The starting design is a nanobody directed at a DUF4440 domain-containing protein from Burkholderiales.

Target sequence: MPRPLNEQQAIHALYSRMHRAMVASDTRTLASMLTDDFCLVHMTGYDQPRSEWLAHIESGQMRYHNSVEEDVVVKVDGNKATLRGRNRVNADIWGARGIWPLQLDIDLTLHDGQWLMSGARASTY

Starting nanobody: QVQLQESGGGLVQAGGSLRLSCAASGSTLIPFSMDWDRQAPGKQRELVATIFVFGLTRYADSVKGRFTISRDNAKNTVYLQMNSLKPEDTAVYYCNARILKGSAPFDEYWGQGTQVTVSS

A model of the two together, with the target as the first chain:
């Protein structure tokens, strides 16, 4: 695998790949990016476990049709990092179909030379 | 236990305005969606407006341009601003909330309704 020039570029690329996997409903690729205890906190406050999030993508209950990246800020601190990503998503989420500005605040940890997402919180911007 | 309390109904002349409120209590979660539905005597309940947690709104064609749905997350309250009211808007207005509960996605809750009467 080609090695990114720096950690910020590597984490940004991981975020972009996550959105492509979401659009493709590629839960196997998504699973490879997440720690075992990953959770997604929705803007309702609902803390969705890793297995449920992946199952809902696979079943089509969370369907991402298109995602356009608008802004990404990465901060790296040793073997930990945070990312704030802002994408406009065209999606059908539990029957709500539309386009909205999705912000994800993502925590990452370094595992054996690989950055994994350890948690995410959803909001709008 | 989740409770929905509507308020703001009443009698108003055609062309007037009312603002309905629906306060949600008894849940630590913000509803995924909140609806206003209405039911006139002898008619089926119809969807008037929806607001989703991420800000998307939807309206029935009969109310577009006249009604606006909005929410105040700090008060866990949704509003329906009704302008340019017509006699055909006369109905009991109900608040509905859908709240995530895990892998089966929603519990659904209804308020008791508030009467809106528009006189000609």
């Amino acid at each position: 695998m080609p090695r990114p020039l720096n950690e910020q570029q590597a984490i940004h690329a991981l975020y972009s790949r996550m959105h492509r996997a979401m659009v493709a409903s590629d839960t196997r690729t998504l699973a490879s990016m997440l720690t075992d205890d990953f959770c997604l906190v929705h803007m309702t406050g609902y803390d969705q476990p890793r297995s449920e999030w992946l199952a809902h993508i696979e079943s089509g209950q969370m369907r991402y049709h298109n995602s356009v990246e608008e802004d990404v800020v990465v901060k790296v601190d040793g073997n930990k990092a945070t990312l704030r990503g802002r994408n406009r998503v065209n999606a059908d989420i539990w029957g709500a179909r539309g386009i909205w500005p999705l912000q994800l605040d993502i925590d990452l940890t370094l595992h054996d030379g690989q950055w994994l997402m350890s948690g995410a919180r959803a909001s709008t911007y | 236990q989740v409770q929905l309390q509507e308020s703001g109904g009443g009698l108003v002349q055609a062309g007037g305005s009312l603002r309905l409120s629906c306060a949600a209590s008894g849940s630590t979660l913000i509803p995924f969606s909140m609806d206003w539905d209405r039911q006139a005597p002898g008619k089926q309940r119809e969807l008037v407006a929806t607001i989703f947690v991420f800000g998307l709104t939807r309206y029935a064609d009969s109310v577009k341009g006249r009604f606006t749905i909005s929410r105040d997350n700090a008060k866990n309250t949704v509003y329906l601003q009704m302008n340019s009211l017509k006699p055909e808007d006369t109905a009991v207005y109900y608040c509905n909330a859908r709240i995530l509960k895990g892998s089966a996605p929603f519990d659904e809750y209804w308020g008791q309704g508030t009467q809106v009467t528009v006189s000609s």

Residues are numbered sequentially along each chain, without an antibody numbering scheme. Every structure and effect described here comes from computational prediction, and none is measured.

The nanobody sits on a largely hydrophobic surface. In CDR1, L29 lies against target G45 and Y46, I30 makes a backbone-to-backbone hydrogen bond with target T44, and F32 rests on target I93, W94 and A96. In CDR2, F52 meets target A96, V53 covers target M43 and T44, F54 nestles among target M43, A96 and W100, and R58 hydrogen-bonds to the backbone of target R97. In CDR3, L100 and F106 lean on target W94, with L100 also reaching target Y46.

Each design edits the parent sequence, meaning the best nanobody so far, and is compared with it.

Q: Would V53L+F54G be expected to raise or lower binding to the target?

A: Lower it sharply, most likely. The model cannot place this design reliably. Glycine removes the ring that lay among target M43, A96 and W100, while leucine adds bulk beside target M43 and T44. Losing the ring is a plausible cause, though the edits are not separated. The parent sequence stays.

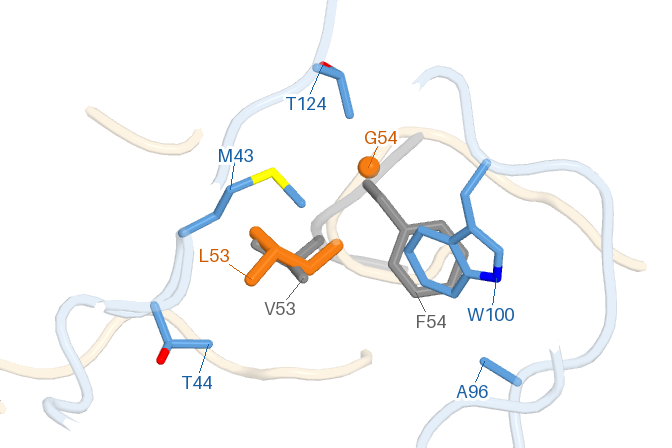
V53L+F54G near target M43, T44, A96 and W100, with old side chains in gray, new ones in orange and target residues in blue. Here and below, any dashes link polar atoms that lie close in one sampled model; the description keeps to bonds found in a majority of the models.

Q: Is predicted binding enhanced by I30T+F54V?

A: No, greatly diminished, and no dependable pose emerges. Threonine puts a smaller, more polar side chain against target T44. Valine keeps position 54 hydrophobic but may be too short to span target M43 and W100. Neither edit is kept.

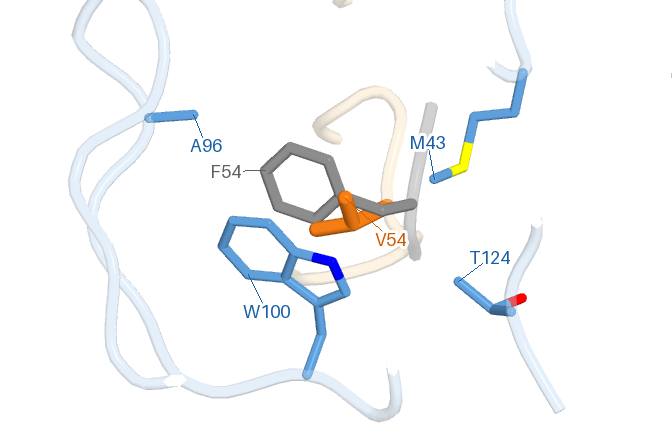
F54V laid onto the earlier design's pose, near target M43, A96, W100 and T124.

Q: How would you summarise the predicted consequence of P31A+F52Y?

A: Much reduced binding, with the nanobody's placement uncertain. P31 only grazes target T44, but proline may hold CDR1 in shape. Tyrosine adds a hydroxyl to the ring beside target A96, where room may be scarce. The contacts cannot say which matters, and both edits are dropped.

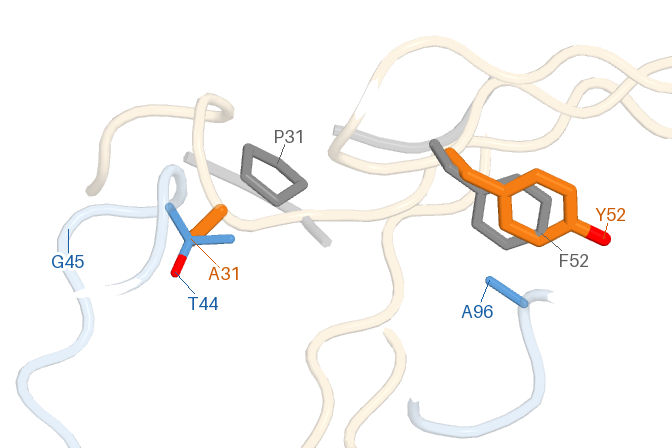
P31A+F52Y laid onto the earlier design's pose, near target T44, G45 and A96.

Q: What does F32E+G102F do to binding in the model?

A: It weakens binding severely, leaving no trustworthy pose. Glutamate brings a charge to where F32 covered target I93, W94 and A96, and burying it would probably be costly. G102, which skims target Y46, E52 and H56, also acquires a bulky ring. The parent sequence stands.

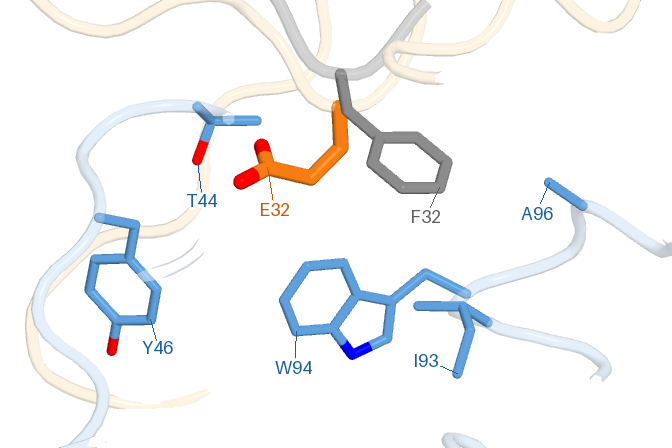
F32E with target T44, Y46, I93, W94 and A96.

Q: Relative to the parent sequence, should we expect L29Y+A104G to raise or lower binding?

A: Raise it, most likely. Y29 keeps leucine's contacts with target G45 and Y46 and extends to target T44; a flat ring plausibly suits the exposed backbone at a glycine. Binder F32 also reaches target T44, and binder L56 gains target G98 and W100. Position 104 has no lasting contact before or after, though glycine could alter the loop. Both edits enter the parent sequence.

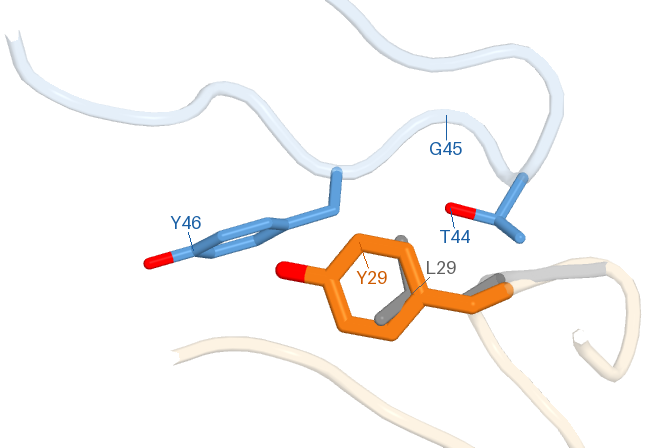
L29Y with target T44, G45 and Y46.

Q: Does the model find binding enhanced by S103G+P105R+E108D?

A: Yes, enhanced. Where S103 rested against target E52, G103 hydrogen-bonds to that helix residue through its backbone, and binder L100 regains contact with target Y46. Positions 105 and 108 stay clear of the target. Adding a glycine and removing a proline may let CDR3 settle more closely, but the credit is shared. All three edits are carried forward.

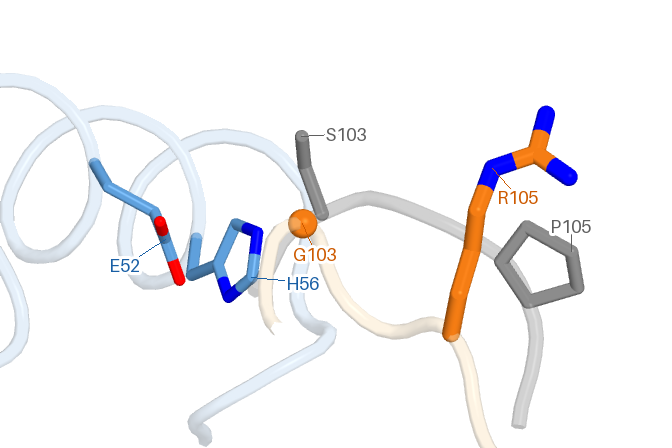
S103G and P105R with target E52 and H56.

Q: In brief, what is the computed consequence of G102F+G104L?

A: Reduced binding. Both glycines only brushed the target, whereas F102 presses on target Y46 and L104 on target H56, Q61 and W94. Yet binder G103 loses its hydrogen bond to target E52. The added contact may come at the price of a favorable loop shape, and the glycines stay.

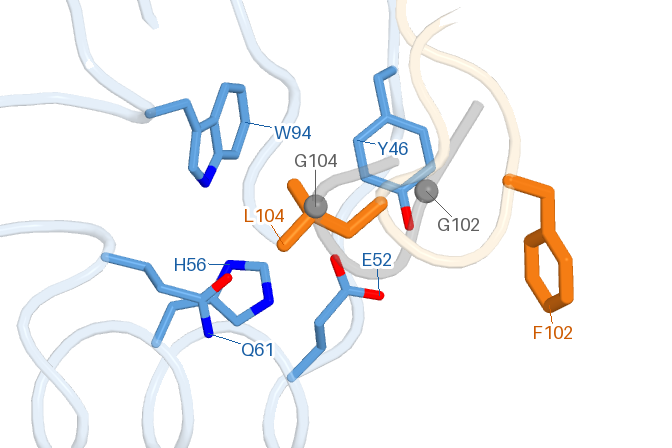
G102F+G104L with target Y46, E52, H56, Q61 and W94.

Q: What is Y29F+I30K predicted to do to binding?

A: It weakens binding. F29, lacking only the hydroxyl, no longer holds target T44, G45 and Y46. K30 still touches target T44 but loses the backbone hydrogen bond. In CDR2, V53 gains target W100 and F54 gains target I99, while L56 leaves target G98 and W100. This suggests that loosening CDR1 shifts the whole nanobody. The parent sequence is retained.

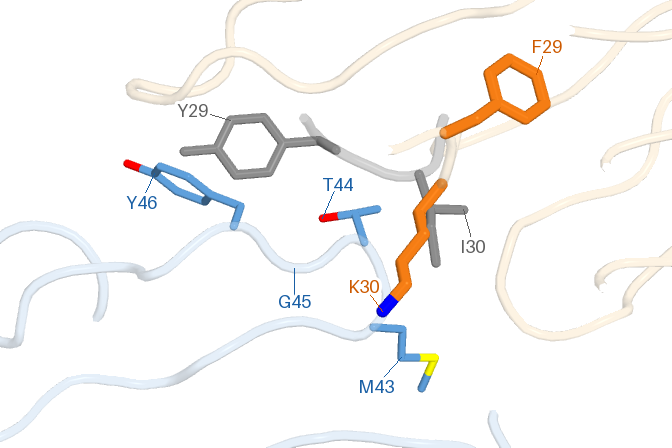
Y29F+I30K with target M43, T44, G45 and Y46.

Q: Would you expect I30H+V53Y+F54I to raise or lower binding?

A: Lower it steeply, most likely, and the model settles on no convincing arrangement. Histidine replaces the isoleucine against target T44, tyrosine may crowd target M43 and T44, and isoleucine lacks the broad face that F54 offered target A96 and W100. Blame cannot be apportioned, and none of the edits is kept.

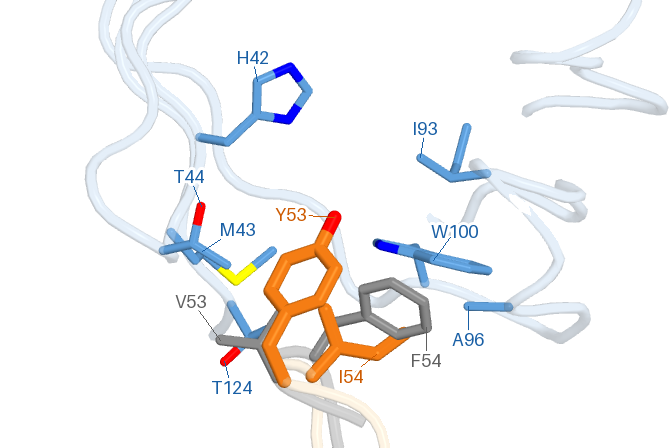
V53Y and F54I with target residues including M43, T44, A96 and W100.

Q: Is binding predicted to be enhanced by Y29F+V53W?

A: No, greatly diminished. W53 keeps target M43 and T44 and adds target I93 and W100. But binder I30 moves from target T44 to M43, losing its backbone hydrogen bond, binder F32 also leaves target T44, and F29 merely grazes it. Tryptophan may wedge CDR1 away, although Y29F has already accompanied a similar loosening without it. Both edits are discarded.

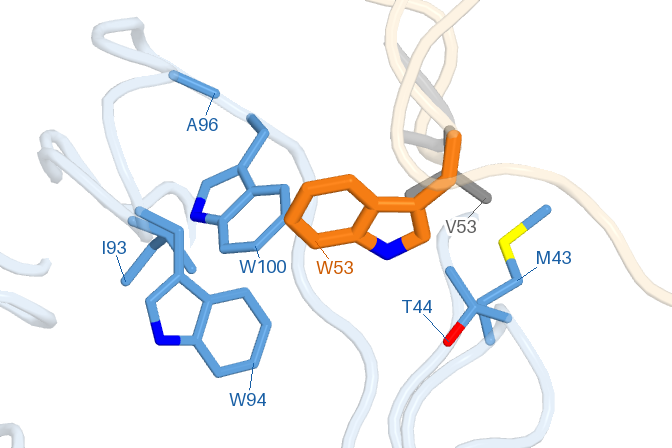
V53W with target M43, T44, I93, W94, A96 and W100.

Q: How would you sum up the modelled effect of F32Y+F54E?

A: Much reduced binding, without a credible pose. Tyrosine adds a hydroxyl where F32 fitted against target T44, W94 and A96. Glutamate replaces the ring among target M43, A96 and W100 with a charge, which seems the harsher change, though it is not tested alone. The parent sequence stays.

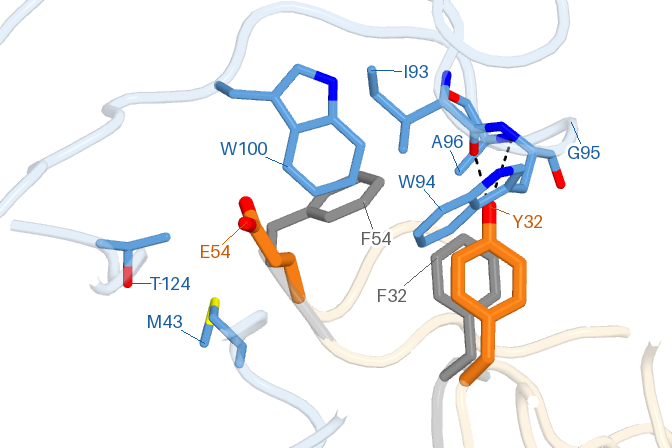
F32Y+F54E with target residues including M43, I93, W94, A96 and W100.

Q: What does F52S+L100I do to predicted binding?

A: It strengthens binding. S52 only brushes target A96, where phenylalanine made firm contact, so that ring appears dispensable. Binder I100 meets target Y46 and W94 just as leucine did. The contacts do not explain the gain, although a smaller residue at 52 might give its neighbours room. Both edits join the parent sequence.

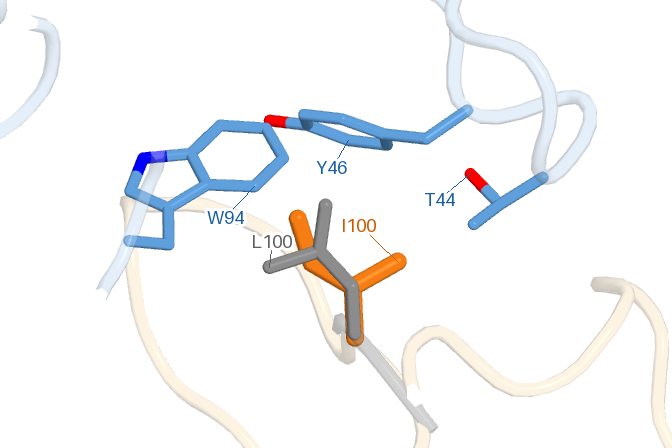
L100I with target T44, Y46 and W94.

Q: Would R98K+I100V be expected to raise or lower binding?

A: Neither; it would likely leave binding about unchanged. Binder R98 hydrogen-bonds to the backbone of target W94, and lysine does not. The shorter V100 keeps target Y46 but loses W94. Neither lost contact therefore seems essential, but with no gain the parent sequence stands.

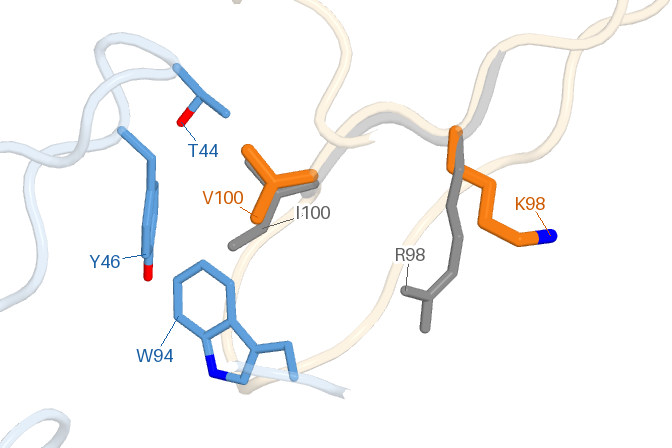
R98K+I100V with target T44, Y46 and W94.

Q: Is modelled binding enhanced by I30H+G102R?

A: No, essentially unaltered. H30 keeps both the contact and the backbone hydrogen bond with target T44, so isoleucine itself seems unnecessary. R102 gives up glycine's faint contact with target Y46. The backbone hydrogen bond that binder G103 now makes to target Y46 passes to G104. The edits are not adopted.

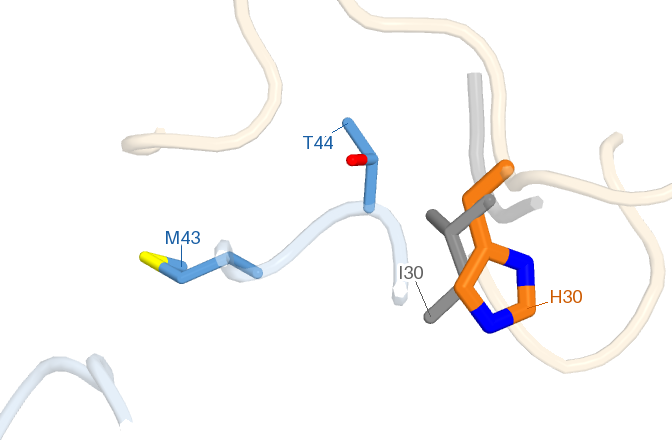
I30H with target M43 and T44.

Q: What, in summary, is the predicted consequence of F54W+G102T?

A: Roughly unaltered binding. W54 keeps the parent sequence's contacts with target M43, I93, A96 and W100 and adds target T124, consistent with a site that welcomes an aromatic ring. T102 loses the light touch on target Y46. Binder G103 gives up its hydrogen bond there, while G104 bonds through its backbone to target Y46 and E52. Neither edit is carried forward.

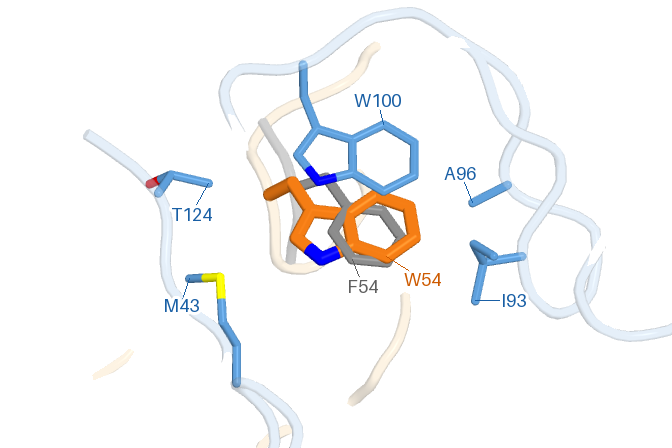
F54W with target M43, I93, A96, W100 and T124.

Q: What is F32H+F106Y expected to do to binding?

A: It weakens binding. H32 hydrogen-bonds to the backbone of target I93 and W94 and lies against both and A96, but leaves target T44. Y106 loses phenylalanine's contact with target W94, and binder G103 loses its bond to target Y46. The new polar bonds apparently do not repay these losses, and the parent sequence stays.

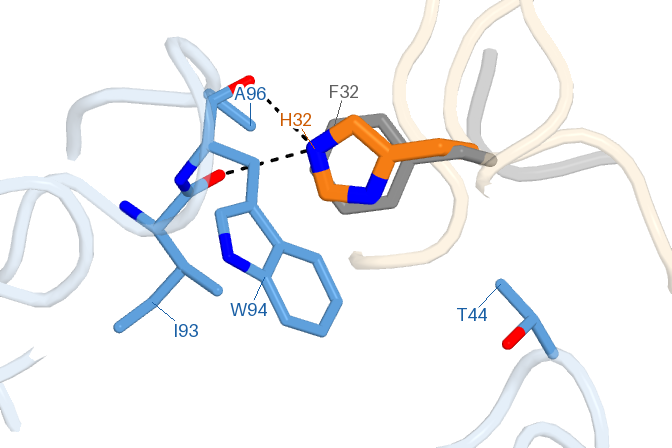
F32H with target T44, I93, W94 and A96.

The best design overall carries L29Y+F52S+L100I+S103G+A104G+P105R+E108D. It is predicted to bind far better than the start, with a confidently modelled interface.

Final nanobody: QVQLQESGGGLVQAGGSLRLSCAASGSTYIPFSMDWDRQAPGKQRELVATISVFGLTRYADSVKGRFTISRDNAKNTVYLQMNSLKPEDTAVYYCNARIIKGGGRFDDYWGQGTQVTVSS

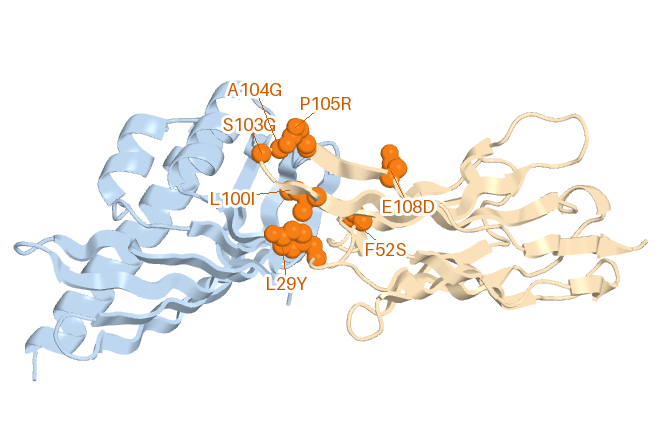
The final complex, with the target in pale blue, the nanobody in pale orange and side chains that differ from the start as orange spheres.

The predictions favor aromatic side chains at three binder positions: tyrosine at 29 over target T44, G45 and Y46, phenylalanine at 32 against target T44, W94 and A96, and phenylalanine or tryptophan at 54 among target M43, I93, A96 and W100. They also favor keeping the backbone hydrogen bond from binder position 30 to target T44, which isoleucine and histidine both allow.

Around these, the favored binder has a small residue at 52, a compact valine at 53, and L56 against target R97, G98 and W100. Its CDR3 offers an aliphatic side chain at 100 and phenylalanine at 106 to the target's Y46 and W94 surface, with glycines at 103 and 104 leaving the backbone free to hydrogen-bond to target Y46 or E52.

Since every design changes several residues, the warnings are inferences. The predictions argue against non-aromatic residues at binder position 54, more polar or charged ones at 32, larger ones at 53, and phenylalanine at 29 or 102. Extra contacts are no advantage in these models when they come with a loosened hold on target T44 or lost CDR3 backbone bonds.